User: How can a small helical protein grip a surface where arginines and small polar side chains lie among exposed hydrophobic ones? The target is a helix-turn-helix domain-containing protein from Kribbella, and the binder has 66 residues.

Target: MSELERTRLEDLLGEPLIAPDPLIDVKQAAAVLGLTPSAVRSLLRSGVLPHEEPADGRRPTRTMRLAQVLAWAKEPSRITVAVAAGILGESATAVHRLTAVRLLNWYGGLLPLDRGEVEKLVTRRRDWLTLAEAASALRVSPEEVHDLLRSGALTHTSDVSRPVDQEQLPRSV

Starting binder: NLDELVIEQFLQEFGNLGEDLEEVIEEGEENGEDATEEIEQIFAEFANLLQEFINFLKEVAEELNQ

The predicted pose of the binder on its target:
């Protein structure tokens, strides 16, 4: 670690870096990650960011290993619902619905969504058809597609707006 | 219903902010000065989350009128 990198890290931690991998608190982790303390608490609650539990049940404030926080600290990719909606081509309401069905994770705080996860969902959704698209591919009415989904003859995706995975459809029609 | 799940998610997040506030207040009784900035930040997060919830409810209500 360079002297410049060490100095920057000590400024963010608000203390000298004496041990090679110290335990740090929520405020220090937030500074290192460029997040709010509340967002760090959300990451700890969700299990995304690891922490150490004290064995005696007493709760020290310094529970995170600096090395693990630094390894988790990628370029901040947390985004708002509005930015995610833009990437997906959906309304903010549709984004909240996607989190409710767990197609997107909700991390809390002011930037509750992950850009990488949203972009991966865009890619996954390319194979999922709307009712109208599925109706066209099967050469039936949208009402018939709906009936096929209800009966279980077609398996519904978790995405209400794109309910039909095209993998289910006959290839040679 | 799916929109009920979204409402439950918002309510969970309000609860999480409340837990954060309680934790910050307890820590502040030990440290005093550092708690003020954290409390203000939590209220900013409350305000933002409330606006998101209101916007969601307004859009759902508009959908019911169509």
């Amino acid at each position: 670690m360079s002297e410049l990198e060490r100095t920057r890290l000590e400024d963010l931690l608000g203390e000298p870096l004496i041990a090679p991998d110290p335990l740090i608190d929520v405020k220090q982790a937030a500074a290192v990650l460029g997040l709010t303390p509340s967002a760090v608490r959300s990451l700890l609650r969700s299990g995304v960011l690891p922490h150490e539990e004290p064995a005696d049940g007493r709760r020290p404030t310094r529970t995170m290993r600096l090395a693990q926080v630094l390894a988790w600290a990628k370029e901040p990719s947390r985004i708002t619902v509005a930015v995610a909606a833009g990437i997906l081509g959906e309304s903010a309401t549709a984004v909240h619905r996607l989190t409710a069905v767990r197609l997107l994770n909700w991390y809390g705080g002011l930037l509750p969504l992950d850009r990488g996860e949203v972009e991966k969902l865009v890619t996954r959704r390319r194979d999922w058809l709307t009712l109208a698209e599925a109706a066209s591919a099967l050469r039936v009415s949208p009402e018939e597609v709906h009936d096929l989904l209800r009966s279980g003859a077609l398996t519904h995706t978790s995405d209400v707006s794109r309910p039909v995975d095209q993998e289910q459809l006959p290839r040679s029609v | 219903n799916l929109d009920e799940l979204v409402i439950e998610q918002f309510l969970q997040e309000f609860g999480n902010l409340g837990e954060d506030l309680e934790e910050v207040i307890e820590e502040g009784e030990e440290n005093g000065e550092d708690a003020t900035e954290e409390i203000e930040q939590i209220f900013a997060e409350f305000a933002n989350l409330l606006q998101e919830f209101i916007n969601f409810l307004k859009e759902v209500a508009e959908e019911l009128n169509q």

Reply: Covering polar groups strips away their water, so a binder has to supply new partners for them while fitting against the nonpolar patches. The structures and outcomes here come from a model and are unverified predictions, not measurements. Each mutant is compared with the template, the best design so far.

User: Is the Glu59→Tyr mutant predicted to bind worse than the template?

Reply: Yes, worse. On the binder's second helix, Glu59 touches and hydrogen-bonds to the target's Thr93. Tyrosine keeps only the touch, and its rigid ring may fit poorly. Farther away, binder Asp20 loses its hydrogen bond to target Ser38.

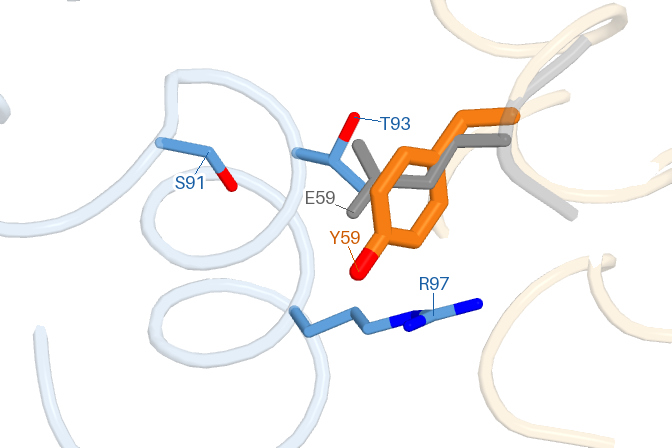
Glu59→Tyr near Thr93 and Arg97, with the old side chain gray, the new one orange and target residues blue. In every panel, a dashed line is a polar contact in that particular model; the text follows the consensus of the predictions, so the two can differ.

User: Should Asp34→Glu make the binder hold the target less well?

Reply: No, predicted binding is about the same. Asp34, in the binder's loop, has no lasting target contact. The longer glutamate reaches the target's Lys27, but this salt bridge may be too exposed to water to add much.

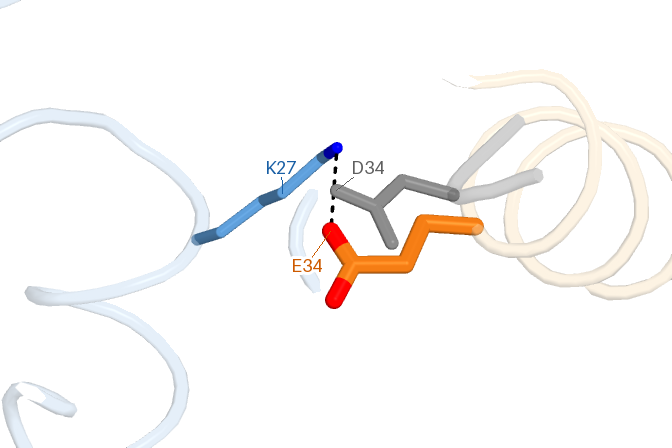
Asp34→Glu beside the target's Lys27.

User: Is Glu45→Arg bad news for predicted binding?

Reply: Neither good nor bad. Glu45, on the second helix, hydrogen-bonds to the target's Thr36 and Ser38 and rests against its Leu110. Arginine retains just the Ser38 bond. Hydroxyls can both donate and accept hydrogen bonds, which may be why either charge serves.

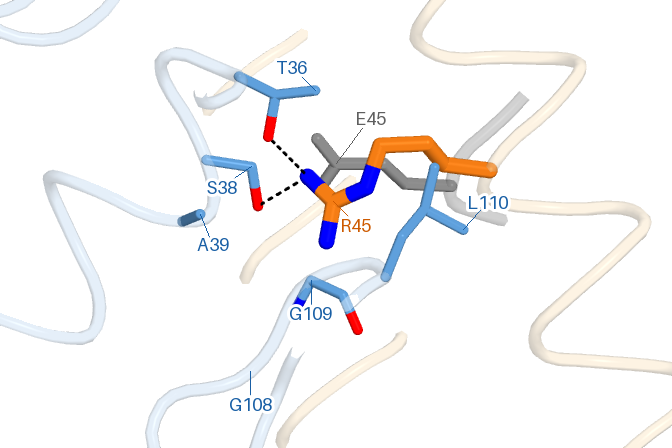
Glu45→Arg with the target's Thr36, Ser38 and Leu110.

User: Is Gln9→Trp a predicted upgrade or downgrade?

Reply: A downgrade. Gln9, on the first helix, hydrogen-bonds to the target's Thr99. Tryptophan gives up that bond, though it still touches Thr99 and adds contact with target Trp106. The ring may be too bulky for this spot.

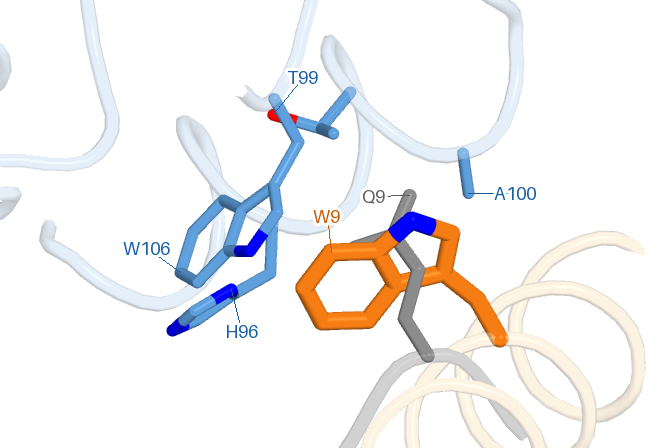
Gln9→Trp with the target's Thr99 and Trp106.

User: Is Gln9→Tyr expected to bind worse than the template?

Reply: Yes, worse. Tyrosine also lies against the target's Thr99 and Trp106, and its hydroxyl does not replace glutamine's hydrogen bond. Aromatic surface seems to be a poor trade here.

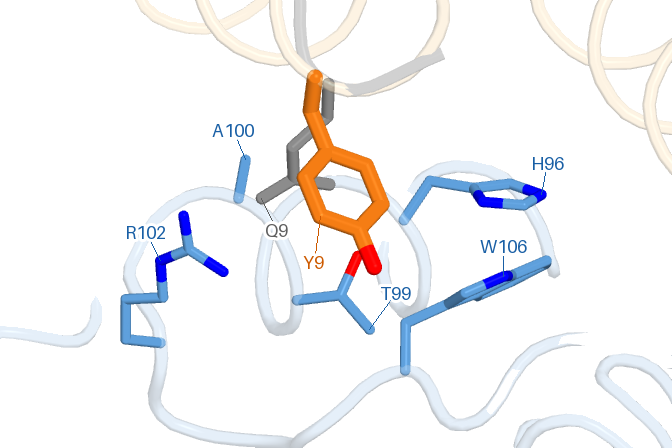
Gln9→Tyr among the target's His96, Thr99 and Trp106.

User: In deciding what to keep, should we expect weaker binding from Glu13→Met?

Reply: No, it should bind better, and it becomes the template. Glu13, on the first helix, both hydrogen-bonds to and leans on the target's Trp106. Methionine keeps only the nonpolar contact, probably suiting the indole ring without the cost of shielding a charge from water. Binder Glu52 also gains contact with target Val81.

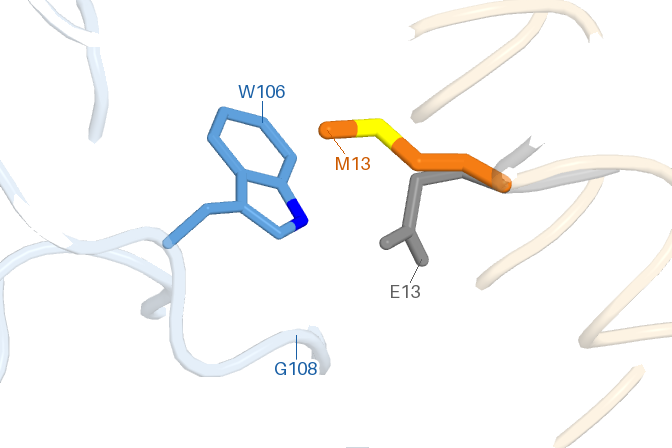
Glu13→Met beside the target's Trp106 and Gly108.

User: Are Asp20→Asn and Glu59→Met together bad news in the model?

Reply: No, they are good news, and both are carried forward. On the first helix, Asn20 replaces aspartate's salt bridge to the target's Arg45 with a hydrogen bond, bonds to the backbone of its Ser38 and stays against its Arg41. An amide can donate to a backbone carbonyl, which a carboxylate cannot. Met59 touches target Thr93, as glutamate did. This mutant alone cannot divide the credit.

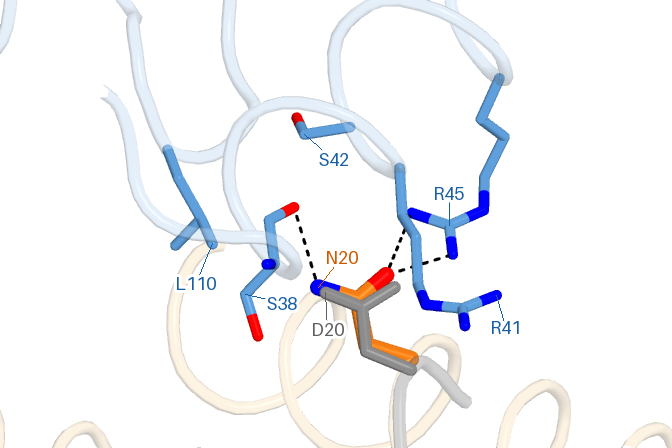
Asp20→Asn with the target's Ser38, Arg41 and Arg45.

User: Is Val24→Asn with Glu45→Leu an upgrade or a downgrade for computed binding?

Reply: A large downgrade, with no reliable placement on the target. In the template, first-helix Val24 sits against the target's Arg41, and Glu45 bonds to its Thr36 and Ser38. Leucine cannot partner those hydroxyls, and asparagine is more polar and less helix-friendly than many side chains. Either substitution could be responsible.

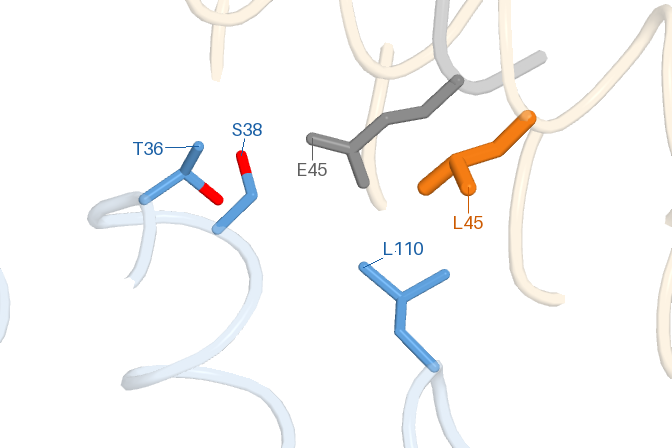
Glu45→Leu near the target's Thr36, Ser38 and Leu110.

User: Does the model make Met13→Gln a worse binder than the template?

Reply: Yes, far worse. Glutamine keeps contact with the target's Trp106 and even adds a hydrogen bond to it, while binder Leu2 loses target Ala100 and Val101. Methionine outperforms both glutamate and glutamine, suggesting that this position wants a hydrophobic side chain more than a neutral one.

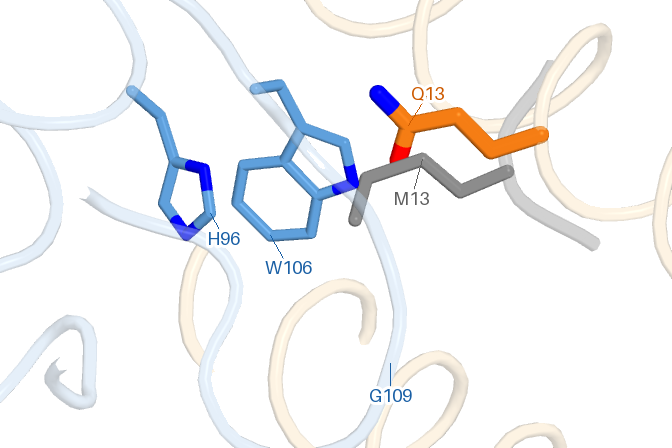
Met13→Gln with the target's His96, Trp106 and Gly109.

User: Should Phe10→Leu bind the target worse?

Reply: No, it is predicted to bind better, and Leu10 joins the template. Both side chains touch the target's His96 from the first helix. With leucine present, binder Glu52 gains a hydrogen bond to His96 and contact with target Ala92. The smaller side chain may make room for this, apparently outweighing losses elsewhere, such as binder Glu30's salt bridge to target Arg59.

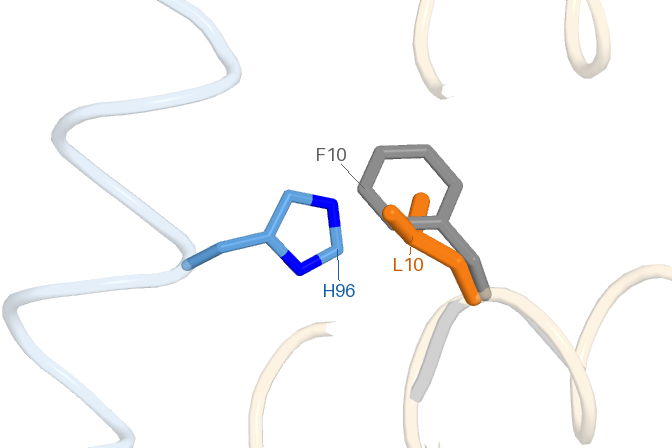
Phe10→Leu against the target's His96.

User: Is Glu38→Trp bad news for modelled binding?

Reply: Yes, very bad: the model finds no convincing bound arrangement. Glu38, on the second helix, lies against the target's Pro37 and forms a salt bridge with its Arg41. Tryptophan removes the charge and adds bulk, and either could explain the result.

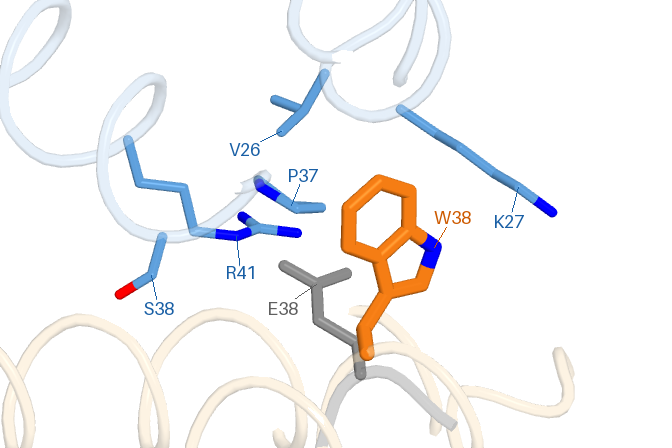
Glu38→Trp laid onto the template's pose, near the target's Pro37 and Arg41.

User: Is Gln9→Asn an upgrade or a downgrade in the predictions?

Reply: Neither; it is a sideways move, and glutamine stays. Gln9 now hydrogen-bonds to the target's His96 and Thr99 and touches its Trp106. The shorter asparagine keeps only Trp106, while binder Met13 gains target Leu110 and Glu30 regains target Arg59. Those hydrogen bonds seem dispensable, so bulk is the likelier trouble with the aromatics.

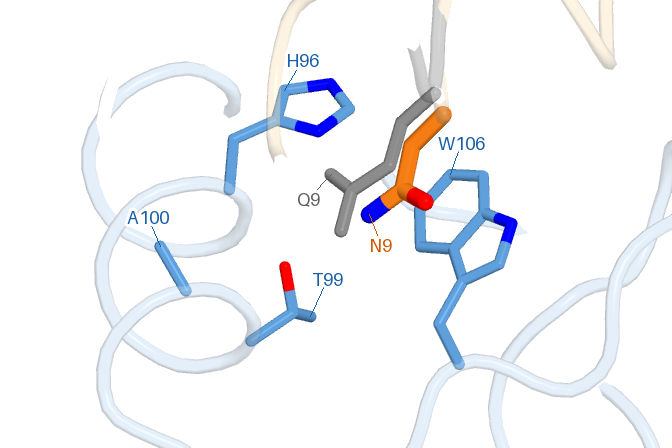
Gln9→Asn among the target's His96, Thr99 and Trp106.

User: Is the mutant with Glu52→Pro and Glu63→Gln predicted to bind worse?

Reply: Yes, much worse, and the binder shifts on the target. Pro52 loses glutamate's contacts with the target's Ala92 and His96, and proline is likely to distort the second helix. Near that helix's end, Gln63 turns a salt bridge with target Arg97 into a hydrogen bond, and binder Asp3 loses its own bridge to Arg97. The two substitutions' effects cannot be separated.

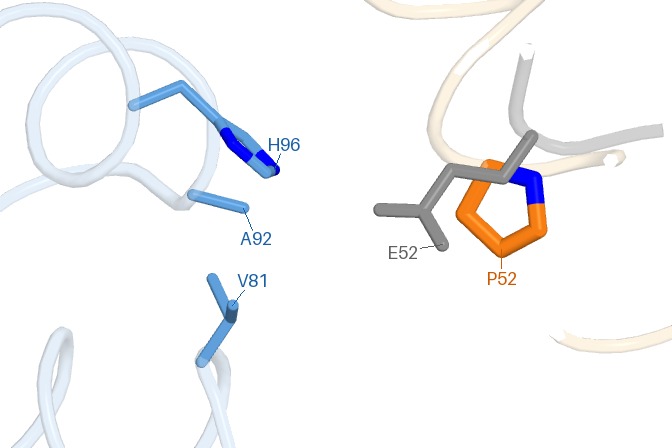
Glu52→Pro near the target's Val81, Ala92 and His96.

User: Should we expect Asn20→Asp with Met59→Asp to bind worse than the template?

Reply: Yes, far worse, with the binder settling in a different position. Asp20 regains the salt bridge to the target's Arg45 but loses the bond to its Ser38 backbone. Asp59 hydrogen-bonds to target Thr93, giving up methionine's packing against Thr93 and Arg97. Both add negative charge near arginines, yet together they fare poorly.

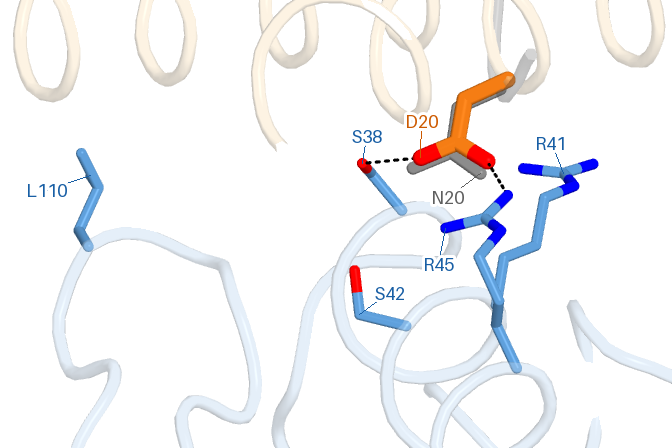
Asn20→Asp with the target's Ser38, Arg41 and Arg45.

User: Is Asn20→Asp by itself bad news for predicted binding?

Reply: Yes, very bad, and no dependable complex emerges. This isolates the value of Asn20, which bonds to the target's Arg45 and to both the backbone and side chain of its Ser38. Losing the amide donor is a plausible cause. The starting binder does dock with Asp20, however, so the size of the penalty probably depends on the surrounding sequence.

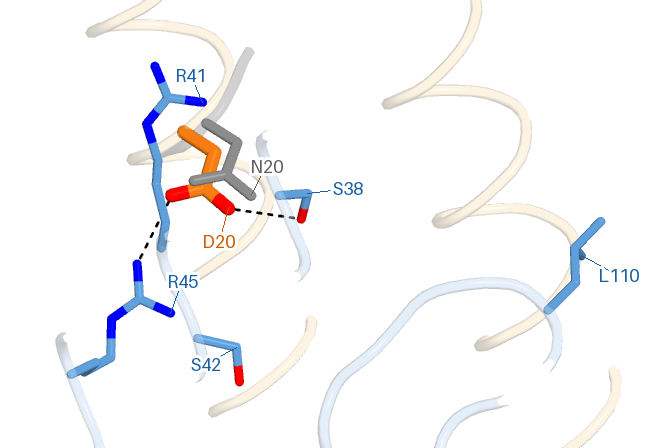
Asn20→Asp near the target's Ser38, Ser42 and Arg45.

User: For computed binding, is Glu45→Phe an upgrade or a downgrade?

Reply: A steep downgrade, leaving the binder's placement uncertain. Phenylalanine cannot take over glutamate's hydrogen bonds to the target's Thr36 and Ser38. Arginine is tolerated in the starting design, whereas both mutants with a hydrophobic residue here fare badly, which points to a need for a polar tip.

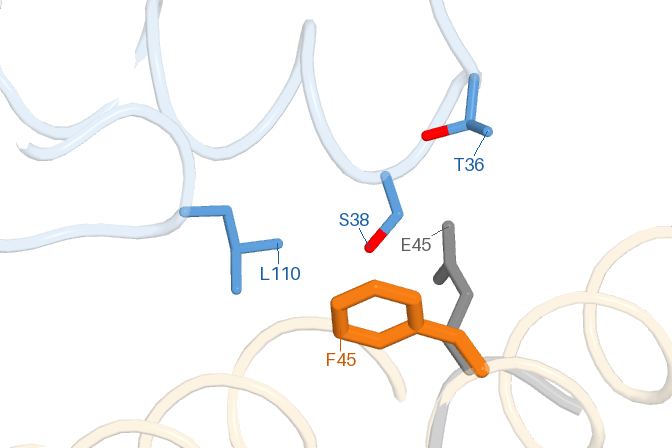
Glu45→Phe laid onto the template's pose, near the target's Thr36, Ser38 and Leu110.

User: Is Gln12→Ile modelled as worse than the template?

Reply: Yes, by a wide margin. Gln12, on the first helix, hydrogen-bonds to the target's Trp106, whereas isoleucine makes no persistent target contact. It probably lacks both the reach and the polar end, so what suits neighboring position 13 does not carry over.

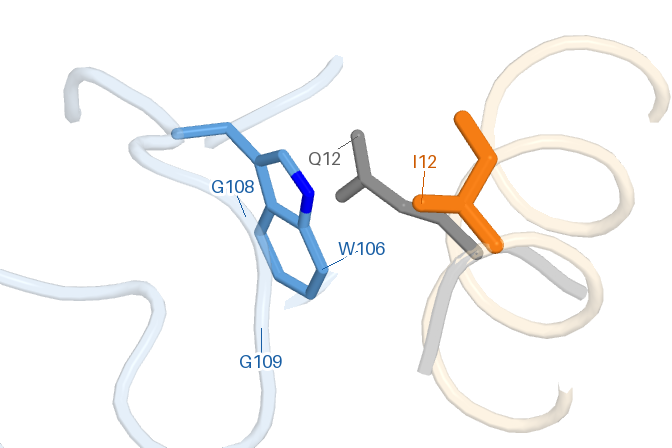
Gln12→Ile near the target's Trp106, Gly108 and Gly109.

User: Should Leu17→Lys weaken binding?

Reply: Yes, it is predicted to bind worse. Both residues touch the target's Leu110 from the first helix, but lysine probably brings an unwelcome charge to a hydrophobic contact. Binder Glu45 also loses its hydrogen bond to target Thr36.

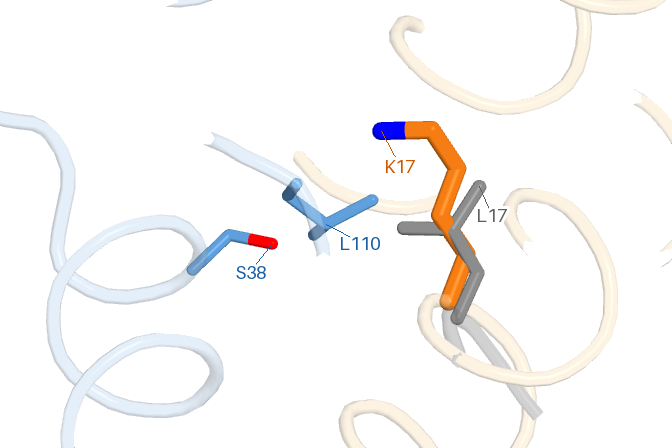
Leu17→Lys with the target's Ser38 and Leu110.

User: Which design comes out best overall?

Reply: The one carrying Phe10→Leu, Glu13→Met, Asp20→Asn and Glu59→Met. Its predicted binding is far better than the starting binder's, and its interface is modelled with confidence.

Final binder: NLDELVIEQLLQMFGNLGENLEEVIEEGEENGEDATEEIEQIFAEFANLLQEFINFLKMVAEELNQ

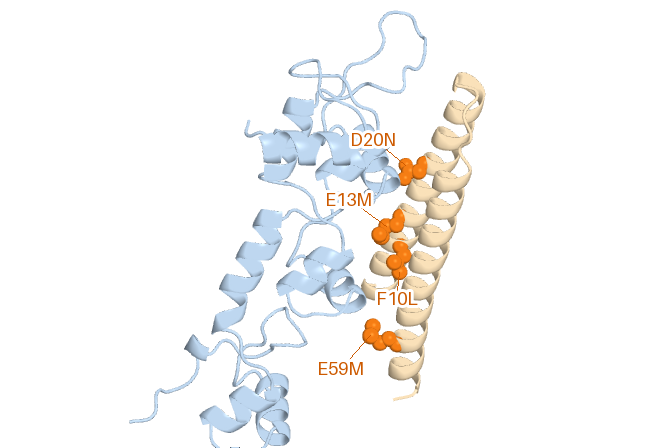
The final complex, with the target pale blue, the binder pale orange and the side chains that differ from the start as orange spheres.

User: What does this target want from a binder?

Reply: The predictions favor hydrophobic side chains of moderate size at binder positions 10, 13 and 17: leucine against the target's His96, methionine against its Trp106 and leucine against its Leu110. Methionine at 59 also fits, though it is never introduced alone.

They favor polar side chains at other binder positions: glutamine at 12 for the target's Trp106, asparagine at 20 for its Ser38 and Arg45, a hydrogen-bonding residue at 45 for Ser38, and glutamate at 38 for Arg41. The best design also pairs binder Glu52 with target His96, and binder Asp3 and Glu63 with target Arg97, though none is tested singly.

The predictions argue against aromatics at binder positions 9, 38, 45 and 59, polar residues at 13, isoleucine at 12, lysine at 17, aspartate at 20 and probably proline within a helix. Although the site is rich in arginine, an extra salt bridge does not by itself improve predicted binding.